# Reading a minibinder's interface with a DUF3892 protein

The surface this minibinder covers, on a DUF3892 domain-containing protein from Pseudomonadota, consists mostly of loops, with a short helical stretch. It mixes hydrophobic side chains with polar and charged ones.

Target sequence: MADVLVTCILKTLPQSPHEHITHLGNPTENWMWDRERVIASIDNKTNTFYTLDPISRKRADIGVVREVGKVPYLRTYADGRWNNNLLSLNQCPLNQRQST

Starting binder, 72 residues: SIFNAFNLFIIRKFKKYMSPKQRAEFDKLVRRLEALGVNSPYAIMNVAQKAMPDVSEEEMERIFEEIVAEYV

Predicted starting complex, target first:
């Protein structure tokens, strides 16, 4: 199980909420995955994913939120609660190749 | 600057909720984001939260939503 740093996201608009995050990535490591692939990896325990706060460098883990009537989506979790650190990431480069 | 018009609008609006001391801290943190190349609107909200530690996460989200709704 690899512990994977996420440094960028794609979503519909810069202010879009976490339900609208479509991709996670790390261009330095040359990967970008759609959220369904990330969710499958978390569910199958193939990888763990995390973010680092740009100011404090504090870690927040990425988990799957499942709500009745909604498609599952990704959010960060730290200190016993969900937070908005995933949404705070910059947009992934639009010409990024998908990783293997 | 990596900050677009939307970023600058959000920064200006958040300052309206802050004391002079909190604005000074916020300005410092915003300059750090700029130096790091970070310009997500939610990153700006997070540093506003750091400058206003007495404001709950829920209230910060409500303030952010109000600010975004004002942008035309």
């Amino acid at each position: 199980m690899a512990d994977v740093l996420v440094t960028c996201i794609l979503k519909t608009l810069p202010q879009s909420p976490h339900e609208h995050i479509t991709h996670l990535g790390n261009p330095t490591e040359n990967w970008m995955w759609d959220r369904e692939r990330v969710i499958a990896s978390i569910d199958n325990k193939t990888n763990t994913f995390y973010t680092l706060d740009p100011i404090s460098r504090k870690r927040a883990d990425i988990g799957v939120v499942r709500e009745v009537g909604k498609v599952p989506y990704l959010r960060t979790y730290a200190d016993g609660r969900w937070n908005n650190n995933l949404l705070s990431l910059n947009q992934c480069p639009l010409n990024q190749r998908q990783s293997t | 600057s990596i900050f677009n018009a939307f970023n600058l609008f959000i920064i200006r609006k958040f300052k309206k909720y802050m004391s002079p001391k909190q604005r000074a801290e916020f300005d410092k943190l915003v300059r750090r984001l700029e130096a790091l190349g970070v310009n997500s609107p939610y990153a700006i909200m997070n540093v506003a939260q750091k400058a206003m530690p007495d404001v709950s996460e829920e209230e910060m989200e409500r303030i952010f939503e109000e600010i975004v709704a004002e942008y035309v």

Every structure and outcome here reflects a computational prediction, not a laboratory measurement. Each variant is built on the current lead, initially the starting binder, and compared with it. Substitutions always belong to the binder.

## 1. S40N and V47I

Loop residue S40 hydrogen-bonds to the backbone of target L87 and rests against target S88. V47, in helix 3, grazes target I55. Is S40N with V47I favourable for binding?

Prediction: No, strongly unfavourable. No reliable bound arrangement emerges. Asparagine may be too large for serine's place, though either substitution could be responsible.

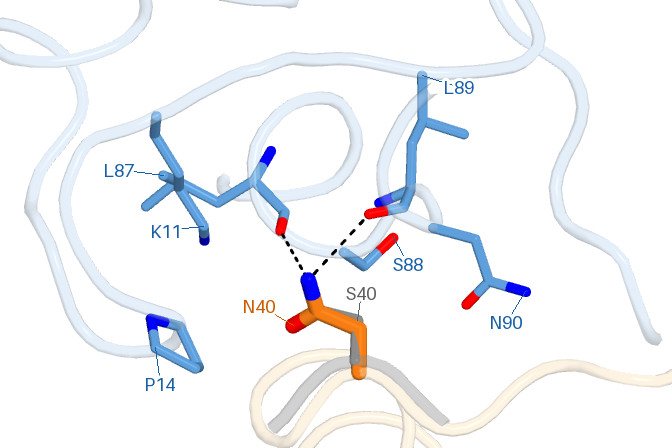
S40N near target L87, S88 and L89, with the old side chain gray, the new one orange and target residues blue. Only one of the repeated predictions is pictured each time, with dashes for its possible hydrogen bonds; the text follows the consensus of the predictions, so the two can differ.

## 2. A43N and N46Q

In helix 3, A43 sits against target S88 and N46 hydrogen-bonds to target N85. Does A43N with N46Q help or hurt binding?

Prediction: It hurts badly. The binder cannot be placed with confidence. Both side chains grow, so crowding is a plausible cause.

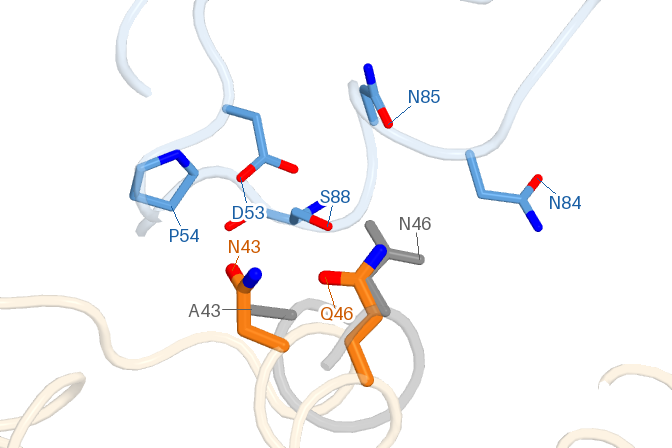
A43N and N46Q near target D53, N85 and S88.

## 3. S40L and P41F

S40 bonds to the backbone of target L87, while P41, in helix 3, meets target P14. Is binding preserved with S40L and P41F?

Prediction: No, it is greatly reduced. The complex has no dependable geometry. Leucine lacks serine's hydroxyl, and these bulkier neighbours may not fit.

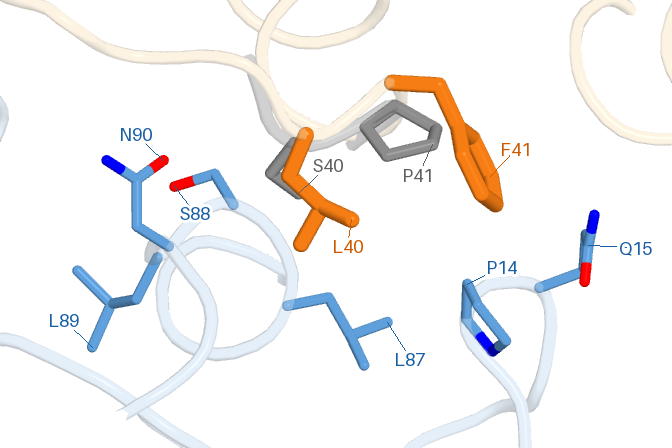
S40L and P41F near target P14, L87 and S88.

## 4. R32K and V38A

R32, in helix 2, leans on target I55, and loop residue V38 brushes target P54, S88 and N90. Would we regret ordering R32K with V38A?

Prediction: Not really; binding is about the same, and the current lead stays. K32 only skims target I55, and A38 target N90, suggesting that some trimming is tolerated here.

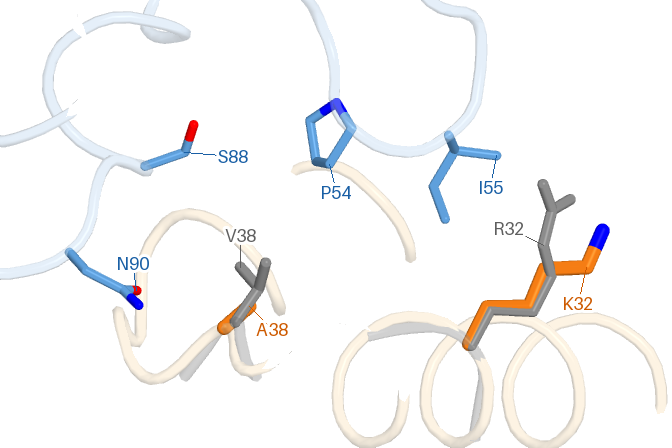
R32K and V38A near target P54, I55 and N90.

## 5. F6Y and K50G

F6, in helix 1, lies against target Q15, and K50, in helix 3, forms a salt bridge with target D53. Do F6Y and K50G push affinity up or down?

Prediction: Down. Neither new residue holds a steady contact. Binder S40 gains hydrogen bonds, but binder Y42 loses its bond to target Q15. Glycine may leave a gap and loosen the helix, though F6Y could also contribute.

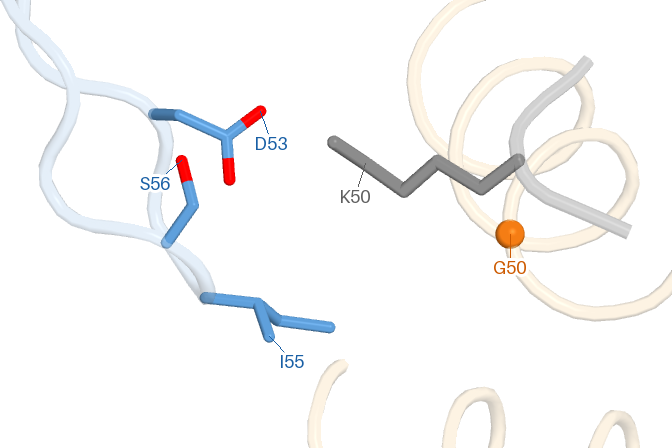
K50G near target D53, I55 and S56.

## 6. L33R and N39D

L33, in helix 2, contacts target I55, and the loop backbone at N39 hydrogen-bonds to target N90. Before L33R and N39D go on an order sheet, do they hurt binding?

Prediction: Yes, severely. D39 keeps the backbone bond, but R33 scarcely reaches target I55 and binder K50 loses its salt bridge. A charge may be poorly suited to leucine's hydrophobic setting.

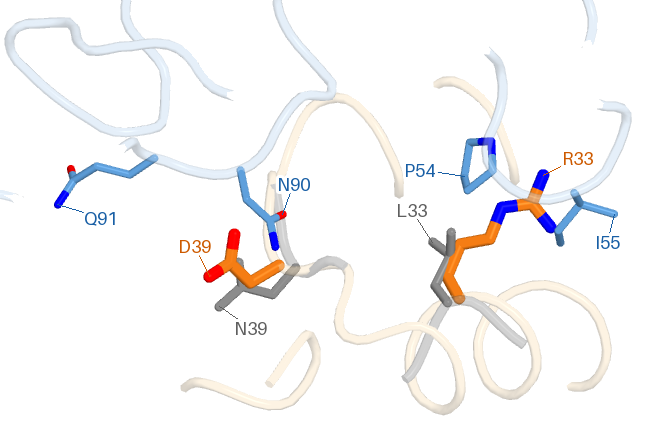
L33R and N39D near target P54, I55 and N90.

## 7. N39R and S40N

Binder N39 and S40 hydrogen-bond to target N90 and L87, respectively. Is N39R with S40N a favourable change?

Prediction: No, very unfavourable. Yet both bonds persist, and N40 adds a bond to the backbone of target L89. The contacts do not explain the loss: extra hydrogen bonds need not mean a better design.

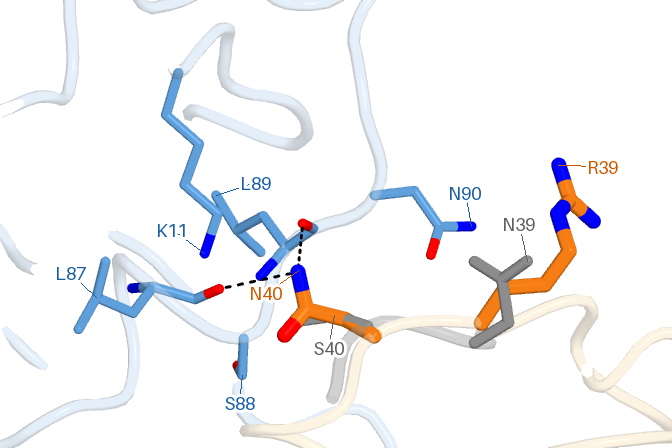
N39R and S40N near target L87, L89 and N90.

## 8. L36I and N46V

L36, in helix 2, covers target P54, and N46 bonds to target N85. Do L36I and N46V help or hurt?

Prediction: They hurt binding. I36 still covers the proline, while V46 only brushes target D53, N84, N85 and S88. Valine's side chain cannot hydrogen-bond, probably a drawback among such polar neighbours.

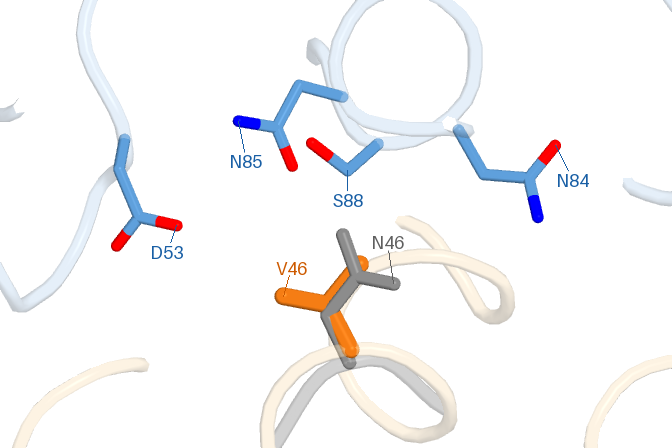
N46V near target D53, N84, N85 and S88.

## 9. R32K and N39Q

R32 rests on target I55, and N39 bonds through its backbone to target N90. Is binding preserved with R32K and N39Q?

Prediction: No, it is reduced. Both contacts remain, offering no explanation. Because R32K is tolerated alongside V38A, suspicion leans toward N39Q, without proof.

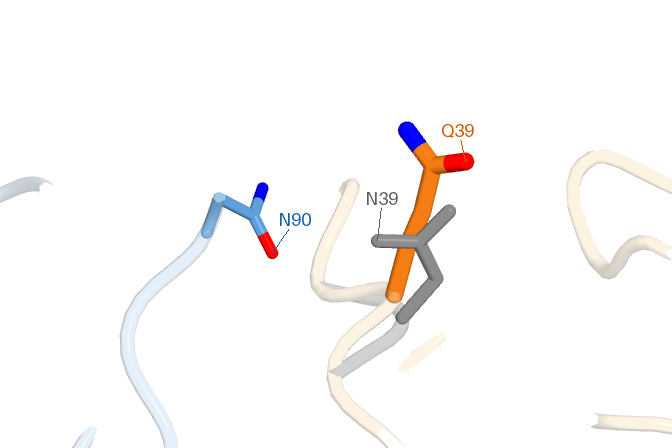
N39Q beside target N90.

## 10. I2P and P41D

I2, near the binder's N-terminus, has no lasting target contact, whereas P41 meets target P14. Would we regret ordering I2P with P41D?

Prediction: Probably; binding gets worse. D41 merely grazes target Q15, and binder S40 and Y42 lose their original hydrogen bonds. A carboxylate likely makes a poor partner for the target's nonpolar proline ring.

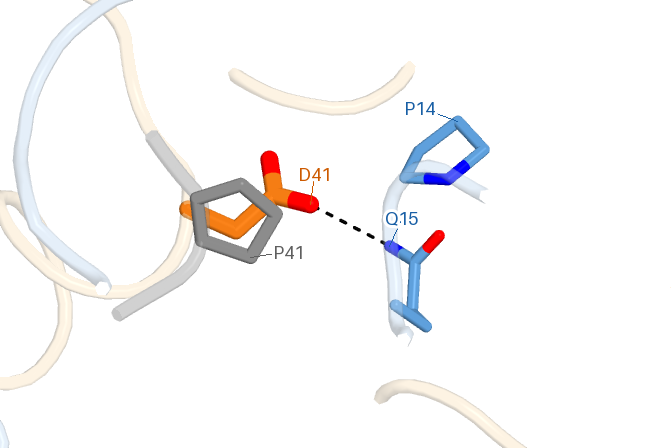
P41D near target P14 and Q15.

## 11. Y42Q and E57R

Y42, in helix 3, nestles among target Q15, L87 and S88, bonding to the Q15 backbone. E57, in helix 4, skims target R81 and W82. Do Y42Q and E57R move affinity up or down?

Prediction: Far down. Q42 retains target L87 and S88 but loses Q15, and binder K50 loses its salt bridge. R57 just brushes target N84. Tyrosine's ring may be needed to span these separate stretches of the target.

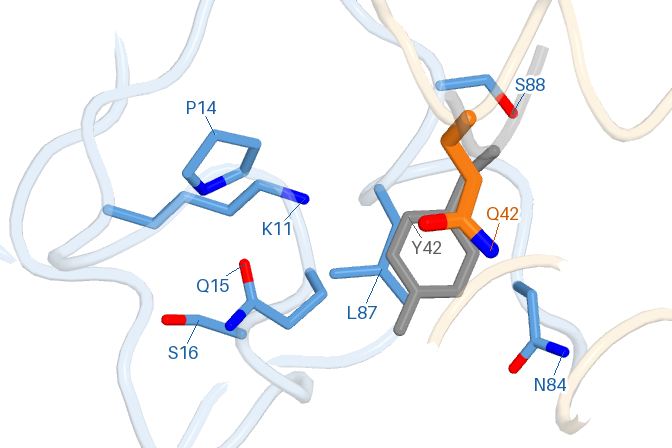
Y42Q near target Q15, L87 and S88.

## 12. F6T and G37Y

F6 contacts target Q15, and loop residue G37 bonds through its backbone to target N90. Before we order F6T with G37Y, does the pair hurt binding?

Prediction: Yes, binding suffers. Y37 keeps the backbone bond, but T6 makes no stable contact. Losing the ring at position 6, or glycine's flexibility in the loop, could account for it.

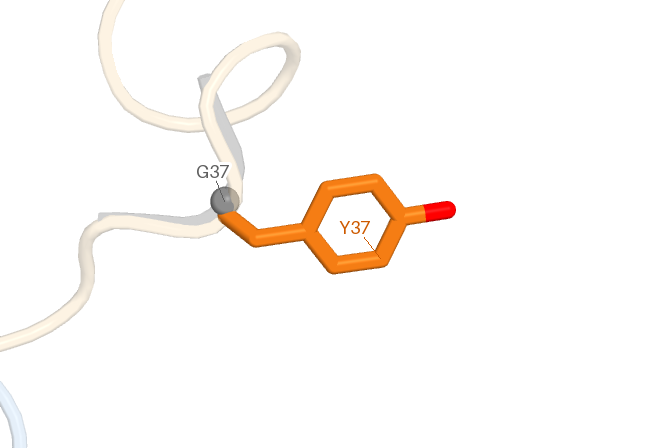
G37Y, with no target residue near enough to be drawn.

## 13. V38N and A43L

V38 lightly touches target P54, S88 and N90, and A43 sits against target S88. Are V38N and A43L favourable together?

Prediction: No, highly unfavourable. No trustworthy placement results. As in variant 2, a larger residue at position 43 may hold the helix off the target, although neither variant isolates that effect.

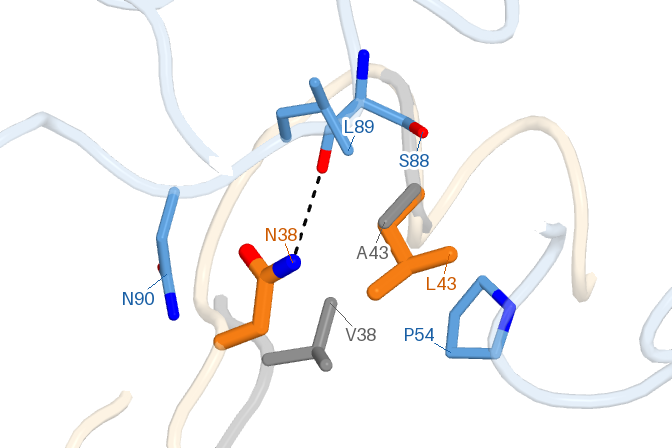
V38N and A43L near target P54, S88 and N90.

## 14. R32E and N39F

R32 lies along target I55, and the N39 backbone bonds to target N90. Does R32E with N39F help or hurt binding?

Prediction: It hurts. Both contacts survive, and F39 also settles against target N90, so the contacts leave the decline unexplained.

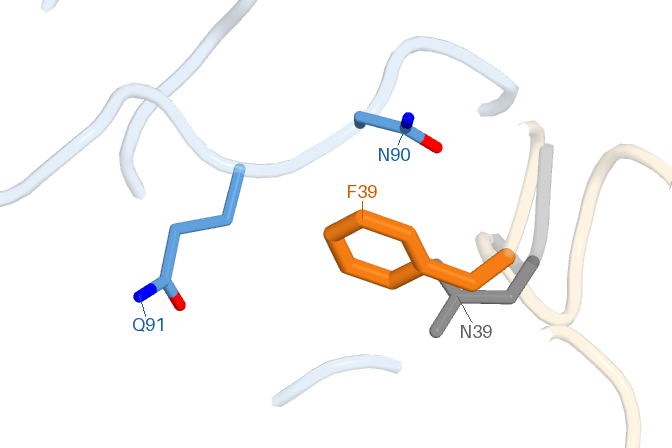
N39F near target N90 and Q91.

## 15. R32E and M45V

R32 meets target I55, while M45, in helix 3, reaches target N84. Is binding preserved with R32E and M45V?

Prediction: No, it weakens. E32 stays against target I55, but V45 has no steady contact. Valine's shorter reach may matter, as may the charge reversal shared with variant 14.

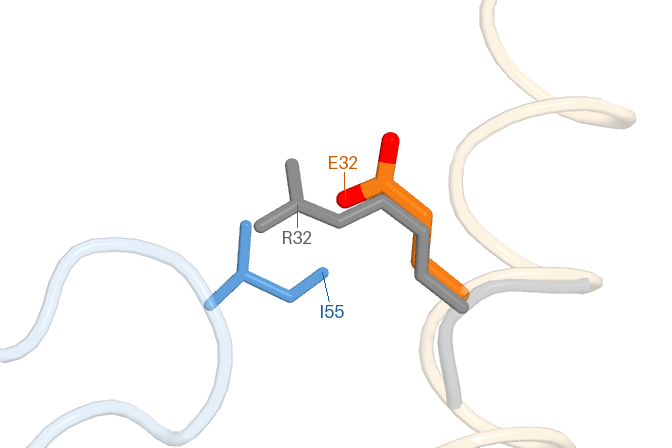
R32E beside target I55.

## 16. N46H and E61T

N46 bonds to target N85. E61, in helix 4, forms a salt bridge with target R75 and a hydrogen bond with target N84. Would we regret ordering N46H with E61T?

Prediction: No, binding improves, and this variant becomes the current lead. H46 presses against target D53 and hydrogen-bonds to it, T61 only grazes target N84, and binder K50 gains contact with target I55. Histidine's polar ring plausibly suits the aspartate, but the credit belongs to the pair.

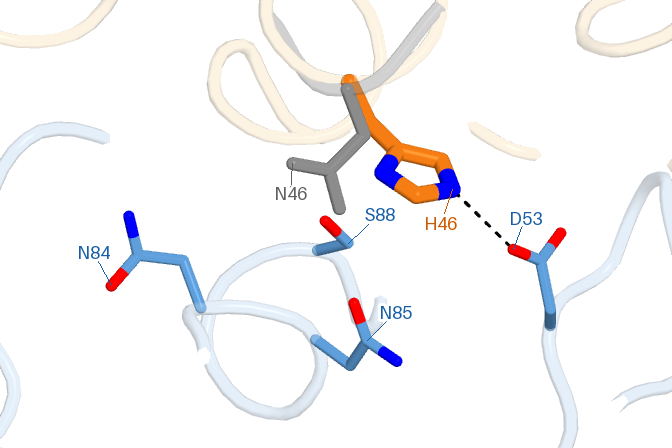
N46H near target D53, N84 and N85.

## 17. P41V and K50Y

In the current lead, P41 meets target P14, while K50 pairs with target D53 and touches target I55. Do P41V and K50Y push affinity up or down?

Prediction: Up, and both substitutions are kept. V41 holds the contact with target P14. Y50 gives up the salt bridge but lies against target I55, as binder L29 and V47 now do. Fuller hydrophobic burial may outweigh the lost charge pair, especially with binder H46 already engaging target D53.

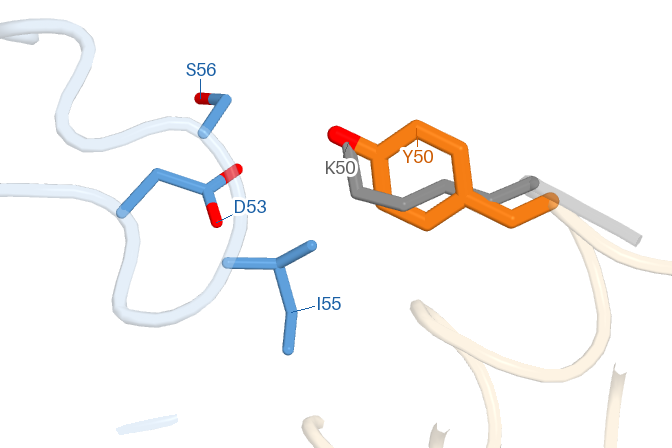
K50Y near target D53, I55 and S56.

## What this target wants from a binder

The best design is variant 17, which carries P41V, N46H, K50Y and E61T. It is predicted to bind far better than the starting binder, through a confidently modelled interface.

Final sequence: SIFNAFNLFIIRKFKKYMSPKQRAEFDKLVRRLEALGVNSVYAIMHVAQYAMPDVSEEEMTRIFEEIVAEYV

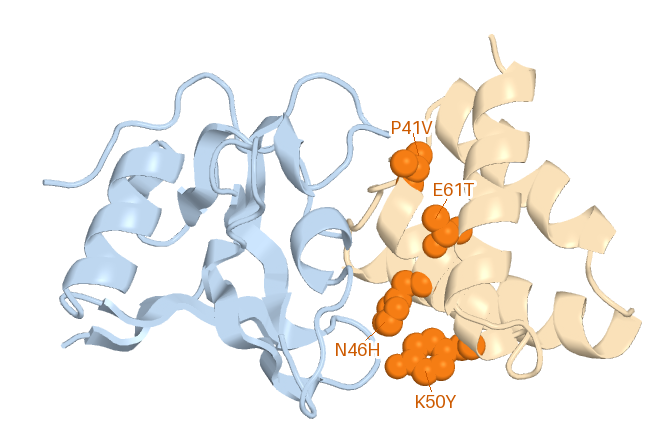
The whole final complex, with the target pale blue, the binder pale orange and side chains that differ from the start as orange spheres.

The predictions favour hydrophobic cover for target P54 and I55, supplied by binder L29, L36, V47, Y50 and the long side chain of R32. Beside that patch, they favour a hydrogen-bonding partner for target D53, here binder H46. Target P14 and Q15 appear to suit a compact nonpolar residue at binder position 41, together with the aromatic F6 and Y42.

Against target L87 through N90, the predictions favour keeping binder G37 and N39 and the small side chains of S40 and A43. They argue against bulk at binder positions 40 and 43, charge at 33 or 41, an acid at 32, valine at 46 and glycine at 50. Because every substitution comes with a partner, each of these preferences remains an inference.